# Shaping an antibody interface against the copper chaperone CopZ

Target, CopZ from Cytophagales (possibly one domain of the protein): MNTILTDILIFKTNILEADIPAIAVVLNAESRITRWSVDCGDIDCVLRIEAQQIATTDVIRLVRKAGFHCEELPD

Starting antibody Fv: VH: QVQLVQSGAEVKKPGASVKVSCKAFGYTFTDDEVHWVRQAPGQGLEWVGWIFPDNGLTRYAQKFQGRVTMTRDTSISTAYMELSRLRSDDTAVYYCARVGEEYYYALDSWGQGTMVTVSS VL: DIQMTQSPSSVSASVGDRVTIACQASQYVSDYLNWYQQRPGKAPQLLIYKASSLYSGVPSRFSGSGSGTDFTLTINSLQPEDFATYYCQQGRTQLWTFGGGTKLEIK

In silico complex, binder last:
């Protein structure tokens, strides 16, 4: 049985608490994402993604499709 | 290399509608938001709203809610803004502009503007 | 809605002067603050993004600073081609707003 590695991806965004329903529609539809959270109290509105076999560029495009800025934060 | 080309000037009577077009060149049209910004003569810039061409998602400034409709035709890389129930204070130059991902959510390319004049 | 207040509304200055334009947001906008230059009769052009980053081809005499709510655009050694109106704009929310503009007149 192959081991499935879960990646943790971290992004700076402009997602606010009122925006959570909109971004949830987009992120919950992506089957490669197993968990996500947005720290709306953080100065960078940090989006944390737990996912399998998804590129940071794919996540950035998903978030941008909902009308938000998204850039990768360094590890 | 990125270029946005808008339709020509319009003269309308109060109560009519206007539809302005914005054709995109030099990038993948579906990748980037298109924003609409207007400027009345002698006045500042006023944000009208945006559309994301891939999925057609829109957001409008509260002032225009119910009167503006933004659409696109991805087969010809063209965005549209329609403003209905025109009144004299809608007289303005209407710009389209795009958000390129490399410039941190900023309007990095602007169309030439479309003058819309509303007069009786 | 986040309101953006620019000051002054207009300024007259001479070639070679240093000019400072202020922009204040009614709410925290982080560094989602952009500056545009509009020359008479022309479309606006991006000047500074992310509060302090120069757009491609913008001369180094332009600089932006600030974070949060208080932002400044500075033009060092003013040139005749800098005659224009300058606008700040916040992109912290999906409902964008522009400042009222600052008209720079050069003698």
């Amino acid at each position: 049985m192959n081991t499935i590695l879960t990646d943790i991806l971290i992004f700076k965004t402009n997602i606010l608490e009122a925006d959570i329903p909109a971004i949830a529609v987009v992120l919950n539809a992506e089957s490669r994402i197993t968990r996500w959270s947005v720290d709306c109290g953080d100065i960078d509105c940090v989006l944390r993604i737990e996912a399998q076999q998804i590129a940071t560029t794919d996540v950035i495009r998903l978030v941008r499709k909902a009308g938000f800025h998204c850039e990768e934060l360094p590890d | 290399q990125v270029q946005l080309v808008q339709s020509g000037a319009e003269v309308k009577k109060p109560g009519a509608s206007v539809k302005v077009s914005c054709k995109a060149f030099g990038y993948t049209f579906t990748d980037d938001e298109v924003h609409w910004v207007r400027q009345a003569p002698g006045q500042g810039l006023e944000w009208v709203g945006w559309i994301f061409p891939d999925n057609g998602l829109t957001r409008y400034a509260q002032k225009f809610q119910g009167r503006v409709t933004m659409t696109r035709d991805t087969s010809i890389s063209t965005a549209y803004m329609e403003l209905s129930r025109l009144r004299s204070d809608d007289t303005a130059v209407y710009y389209c502009a795009r958000v390129g991902e490399e410039y941190y959510y900023a309007l990095d390319s602007w169309g030439q503007g479309t003058m819309v004049t509303v007069s009786s | 809605d986040i309101q953006m207040t620019q000051s002054p509304s207009s300024v007259s200055a001479s070639v070679g002067d240093r000019v400072t334009i202020a922009c204040q947001a009614s709410q925290y906008v982080s560094d989602y603050l952009n500056w545009y230059q509009q020359r008479p009769g022309k479309a606006p052009q991006l000047l500074i993004y992310k509060a302090s980053s120069l757009y491609s081809g913008v001369p180094s005499r332009f600089s932006g600073s600030g974070s949060g709510t208080d932002f400044t655009l500075t033009i060092n050694s003013l040139q005749p081609e800098d005659f224009a109106t300058y606008y700040c704009q916040q992109g912290r929310t999906q409902l964008w707003t522009f400042g009222g503009g600052t008209k720079l007149e050069i003698k």

Heavy- and light-chain residues carry the prefixes H: and L:, and target residues have none. Numbering is sequential along each chain.

The starting heavy chain lay mainly against R61 and the stretch from R64 to E71. The light chain shared part of that stretch and also reached K12, T13, N14 and I43. All structures and outcomes here were computed, and remain predictions that no experiment has checked.

## The heavy-chain loops and CDR-L3

The first design combined H:G100A, H:E101R and L:G91S. H:G100 had grazed R64, H:E101 had rested against it in a salt bridge, and the backbone of L:G91 had hydrogen-bonded to N14. In this variant, the predicted hold on the target was far weaker than at the start. The antibody could not be placed reliably, so no contacts were available to explain the loss.

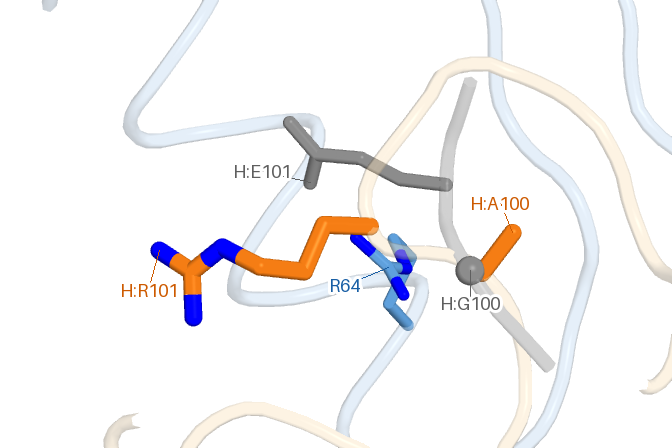
H:E101R and H:G100A beside R64, with old side chains in gray, new ones in orange and target residues in blue. In every panel, a dashed line is a polar contact in that particular model; the text follows the consensus of the predictions, so the two can differ.

H:W50H, H:L57N and L:Q94F came next. H:W50 had lain against G67 and H:L57 against A66, while L:Q94 had touched G67 and F68 and hydrogen-bonded to the backbone of A66 and G67. These mutations left the antibody a far weaker predicted binder. No dependable pose emerged, perhaps because several supports of one patch had changed together.

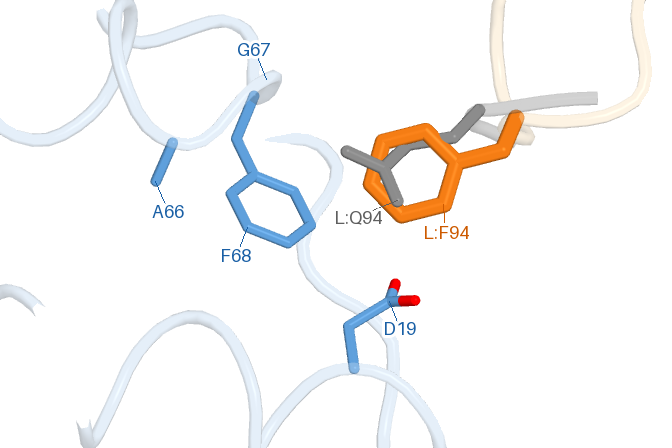
L:Q94F with D19, A66, G67 and F68.

Another design made H:D31E, H:E33W and H:F52L. H:D31 had paired with R61, H:E33 had only skimmed R64, G67 and F68, and H:F52 had leaned on R64 and K65. The computed result was tighter binding, and this became the running best.

H:E31 kept the salt bridge, H:W33 settled against G67 and F68, and H:L52 retained K65, while L:G91 lost its bond to N14. Glycine leaves the backbone exposed to a broad, flat ring, so the tryptophan plausibly helped, although its share was not isolated.

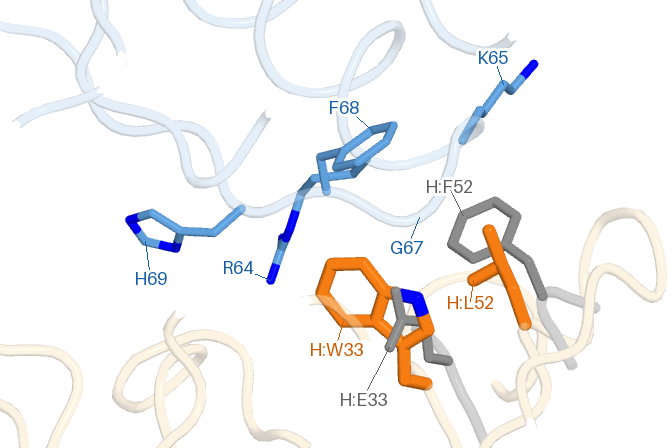
H:E33W and H:F52L with R64, K65, G67, F68 and H69.

## CDR-L3 and CDR-H3 around G67 and H69

L:G91K put a long, charged side chain where glycine had made glancing contact with N14. Its predicted effect on binding was roughly neutral, and it was not kept. The lysine merely brushed N14 and H69, and H:Y105 lost its packing against H69. The position seemed to have room for lysine but no useful partner.

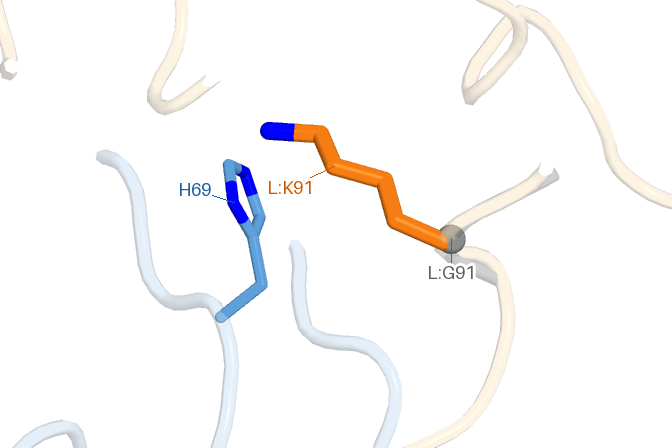
L:G91K near H69.

L:Q94Y replaced the glutamine that bonded to the backbone of A66 and G67. In this variant, the modelled hold was weaker than that of the running best. The tyrosine lay against D19 instead; elsewhere, H:E101 gained packing against R64 and L:K50 lost its salt bridge to E71. A rigid ring probably could not reproduce the bonds of a flexible amide.

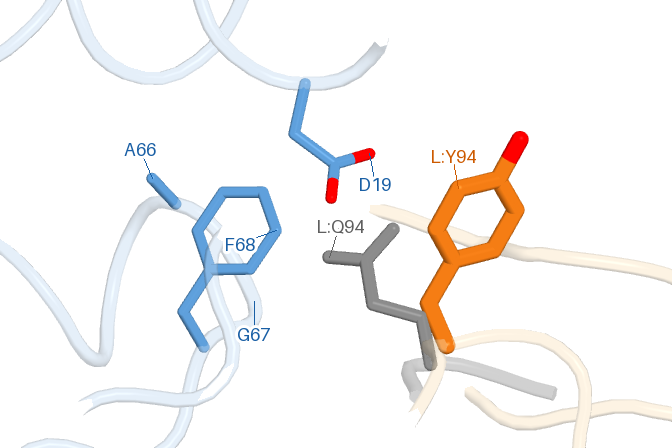
L:Q94Y with D19, A66, G67 and F68.

H:Y105G removed a ring that had rested on H69. It left the antibody about as good a predicted binder, and the running best stood. Glycine scarcely reached H69, but the bond from L:G91 to N14 returned. Either the ring had contributed little or the recovered bond offset its loss.

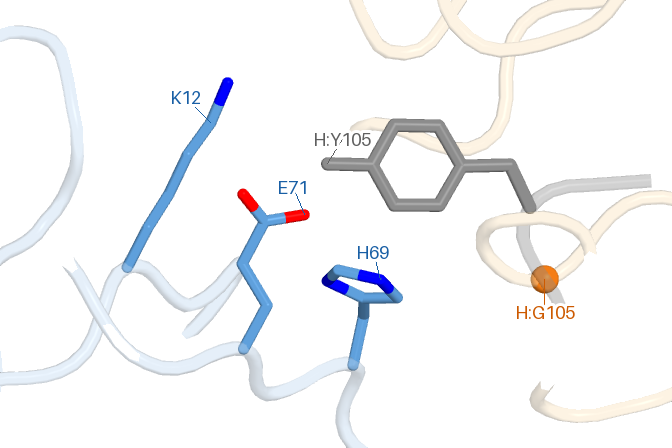
H:Y105G with K12, H69 and E71.

L:Q94H exchanged the amide beside A66, G67 and F68 for a small polar ring. Weaker binding was computed, and glutamine stayed. The histidine made only marginal contact with D19. Although histidine can form hydrogen bonds, it apparently lacked the reach or geometry to make them here.

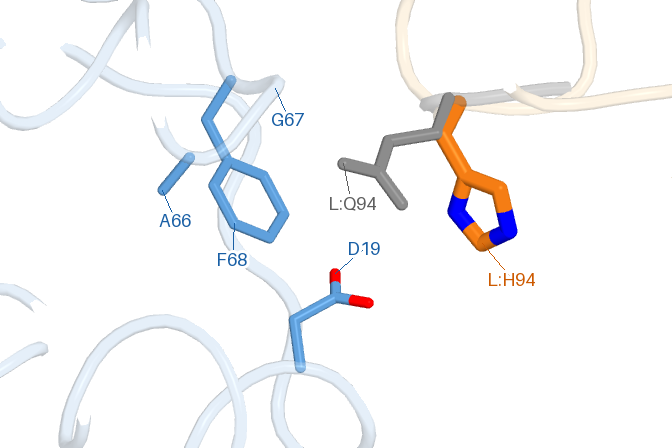
L:Q94H with D19, A66, G67 and F68.

H:Y105D replaced the ring against H69 with a short acid. The predicted effect on binding was positive, and the mutation joined the running best. The aspartate formed a salt bridge with R64 and a hydrogen bond to H69. Around it, H:E101 gained packing against R64, and L:G91 and L:R92 gained bonds to N14. Since simply removing the ring had changed little, the benefit probably came from the carboxylate.

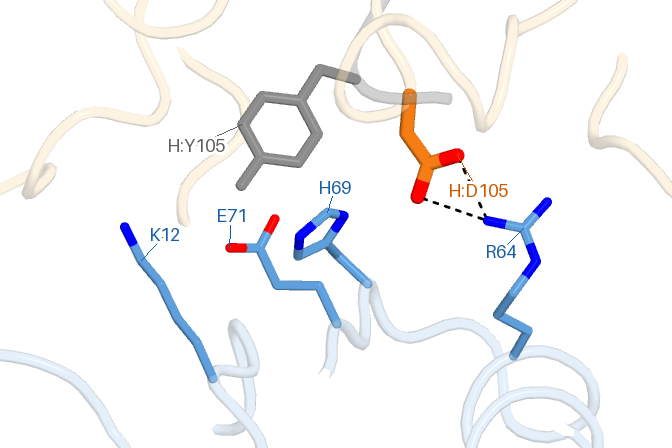
H:Y105D with K12, R64, H69 and E71.

## The light chain around K12 and N14

L:Y32F was paired with L:Q94S. The tyrosine had touched K12, N14 and H69 and bonded to the backbone of T13 and N14, while the glutamine had still held the backbone of A66 and G67. The variant's predicted hold was weaker, and it was set aside.

Phenylalanine kept K12 and H69, but neither new residue made the backbone bonds, and L:R92 lost its bond to N14. These missing bonds were a likely cause, though the cost could not be divided between the mutations.

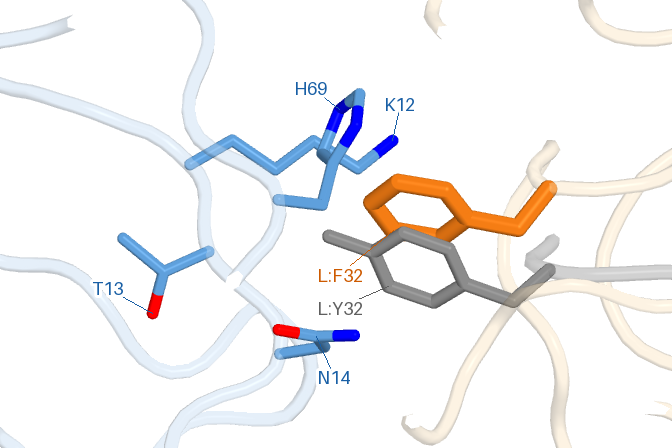
L:Y32F with K12, T13, N14 and H69.

L:Y32D changed the same tyrosine, alongside L:T93S, which trimmed a residue resting on L16. The pair left the antibody a stronger predicted binder and was carried forward.

L:D32 formed a salt bridge with K12, and L:S93 just grazed N14. H:D105 gained packing against H69, and L:R92 bonded to the T13 backbone. Against this, L:D32 sat near the like charge of E71, as L:K50 did near K12. Also lost were the H:E101 salt bridge to R64, the H:Y104 bond to K12 and the H:L57 packing against A66. The new charge pair may have outweighed these costs, but so broad a rearrangement allowed no single explanation.

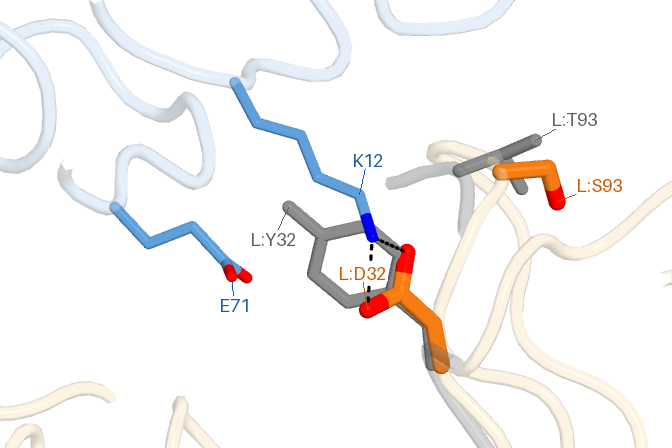
L:Y32D and L:T93S with K12 and E71, the earlier binder superimposed on the new pose.

L:Q94W altered a glutamine that by now touched N14, L16 and F68 and hydrogen-bonded to D19 and the N14 backbone. Computed binding was far weaker than for the running best. Tryptophan found no lasting contact, and L:R92 came near the like charge of K12. Even with different partners, the position seemed to need a slender amide.

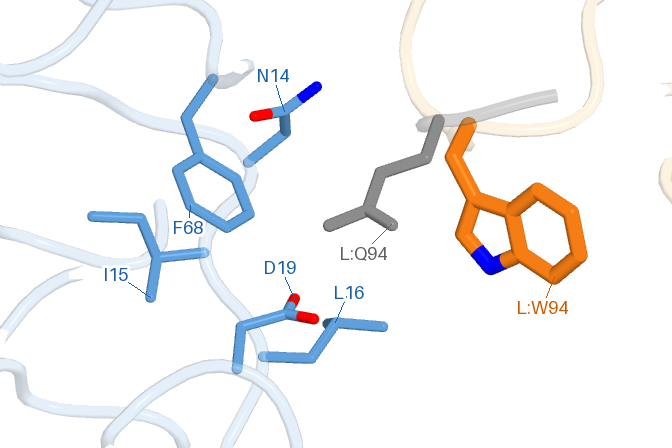
L:Q94W with N14, I15, L16, D19 and F68.

## The R64 patch and the contacts at I43 and E71

H:W33I, H:Y104K and L:Y28W each changed an aromatic residue. H:W33 had covered R64, G67 and F68, H:Y104 had lain against E71, and L:Y28 against I43. The predicted effect was strongly negative, and none was kept. Without a trustworthy pose, loss of the tryptophan's broad face was only one possible cause.

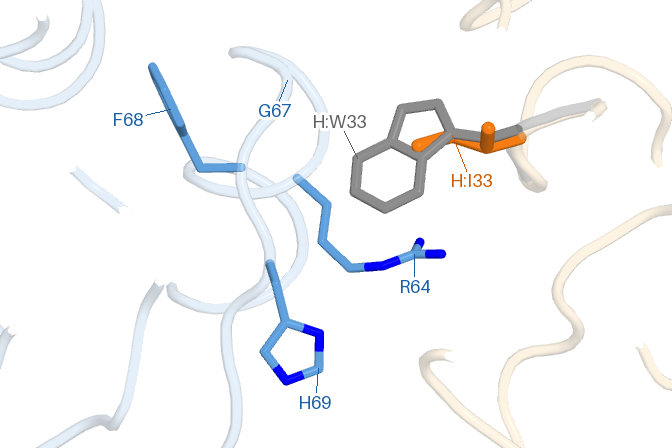
H:W33I with R64, G67, F68 and H69, the variant superimposed on the earlier pose.

H:E101R, now alone, reversed the charge of a residue lying against I60 and R64. The modelled hold was essentially unchanged, and glutamate stayed. Arginine still rested on R64, despite the nearby positive charges of that residue and R61. The glutamate had already lost its salt bridge, which may explain the tolerance. The first design had replaced it while that bridge was intact, and had carried other mutations too.

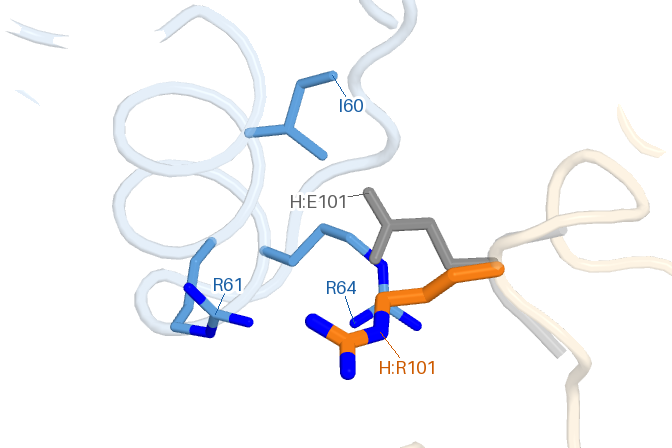
H:E101R with I60, R61 and R64.

H:W33D and L:R92W followed. The tryptophan had spanned R64, G67 and F68, while the arginine had touched K12 and D44 and bonded to the backbone of T13 and I43. These mutations left a far weaker predicted binder, and both were dropped.

H:D33 made no stable contact, H:D32 and H:E101 lost their interactions with R64, and H:D105 lost its packing against H69. L:W92 spread over K12, T13, N14, D44 and H69, and H:R59 and L:Y28 gained contacts. Those additions apparently could not repay the disruption around R64, though either mutation might have contributed.

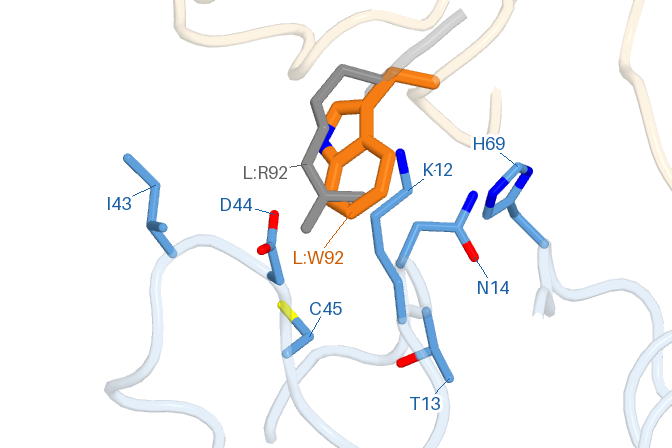
L:R92W with K12, T13, N14, I43, D44, C45 and H69.

H:Y104F, L:Y28F and L:K50R altered the rings against E71 and I43 and the lysine paired with E71. In this variant, the predicted hold was far weaker than that of the running best.

Each new residue kept its predecessor's partner, and H:F104 added H69, so the local contacts did not explain the drop. Indirect changes may have mattered: L:R92 lost its T13 bond and D44 packing, and L:Q94 switched its backbone partner from N14 to G67.

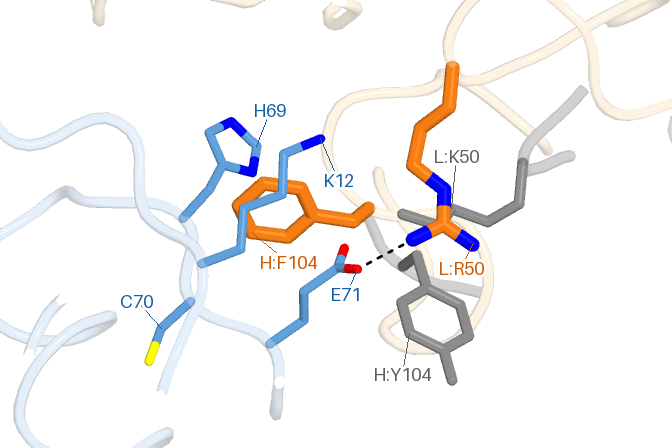
H:Y104F and L:K50R with K12, H69, C70 and E71.

## CDR-H1 and CDR-H2 along K65 to F68

H:W33T and H:N55L replaced the ring over R64, G67 and F68 and an amide bonded to the K65 backbone. The predicted effect was strongly negative, leaving the running best in place. No reliable arrangement was found. Threonine offers much less surface and leucine's side chain cannot hydrogen-bond, so either could have been responsible.

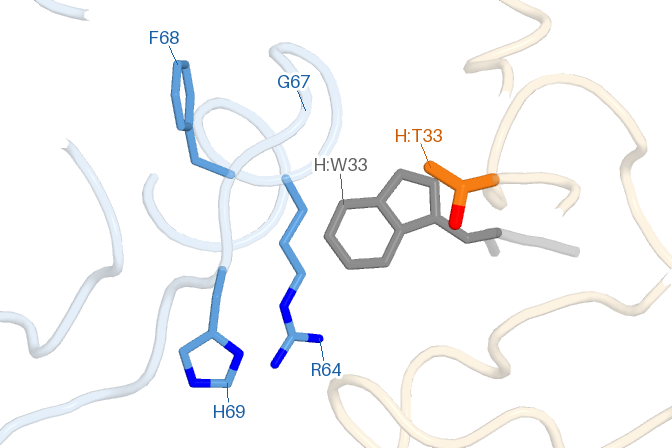
H:W33T with R64, G67, F68 and H69.

H:L57F and H:R59K changed a leucine that skimmed K65, A66 and G67 and an arginine bonded to the G67 backbone. The variant's computed hold was weaker, and it was not adopted. Phenylalanine settled against A66, but lysine made no persistent contact. The added packing probably did not make up for the lost hydrogen bond.

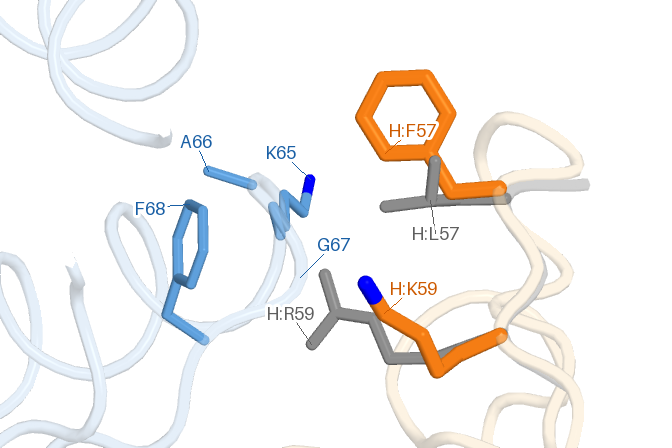
H:L57F and H:R59K with K65, A66, G67 and F68.

## The interface as a whole

The best design overall carried H:D31E, H:E33W, H:F52L, H:Y105D, L:Y32D and L:T93S. It was predicted to bind far better than the start, with moderate confidence in its interface.

Its sequence: VH: QVQLVQSGAEVKKPGASVKVSCKAFGYTFTEDWVHWVRQAPGQGLEWVGWILPDNGLTRYAQKFQGRVTMTRDTSISTAYMELSRLRSDDTAVYYCARVGEEYYDALDSWGQGTMVTVSS VL: DIQMTQSPSSVSASVGDRVTIACQASQYVSDDLNWYQQRPGKAPQLLIYKASSLYSGVPSRFSGSGSGTDFTLTINSLQPEDFATYYCQQGRSQLWTFGGGTKLEIK

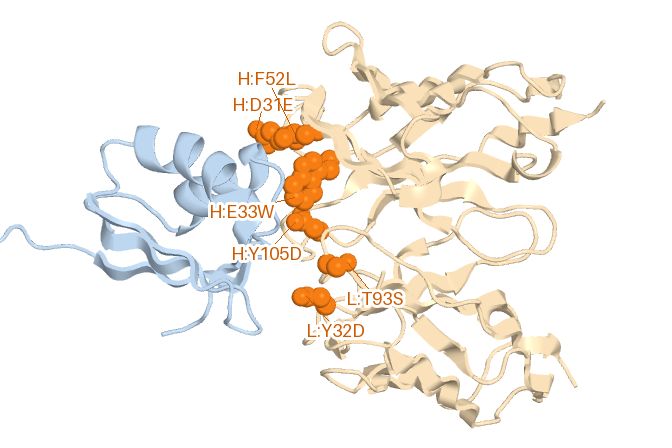
The final complex, with the target pale blue, the binder pale orange and side chains that differ from the start as orange spheres.

The predictions favored acids facing the target's basic residues: H:D32 and H:D105 at R64, H:D54 at K65, and L:D31 and L:D32 at K12. Of these, only H:D105 had its benefit isolated. They also favored broad aromatic faces over G67, supplied by H:W33 and H:W50, and polar side chains able to reach the target's backbone, as at H:N55, H:R59, L:R92 and especially L:Q94.

The clearest change to avoid was a ring in place of L:Q94. Every design that shrank H:W33 also fared far worse, though always with other mutations present, and even combined conservative changes around E71 and I43 were costly. In the models, this target was best served by paired charges and backbone hydrogen bonds surrounding an aromatic center.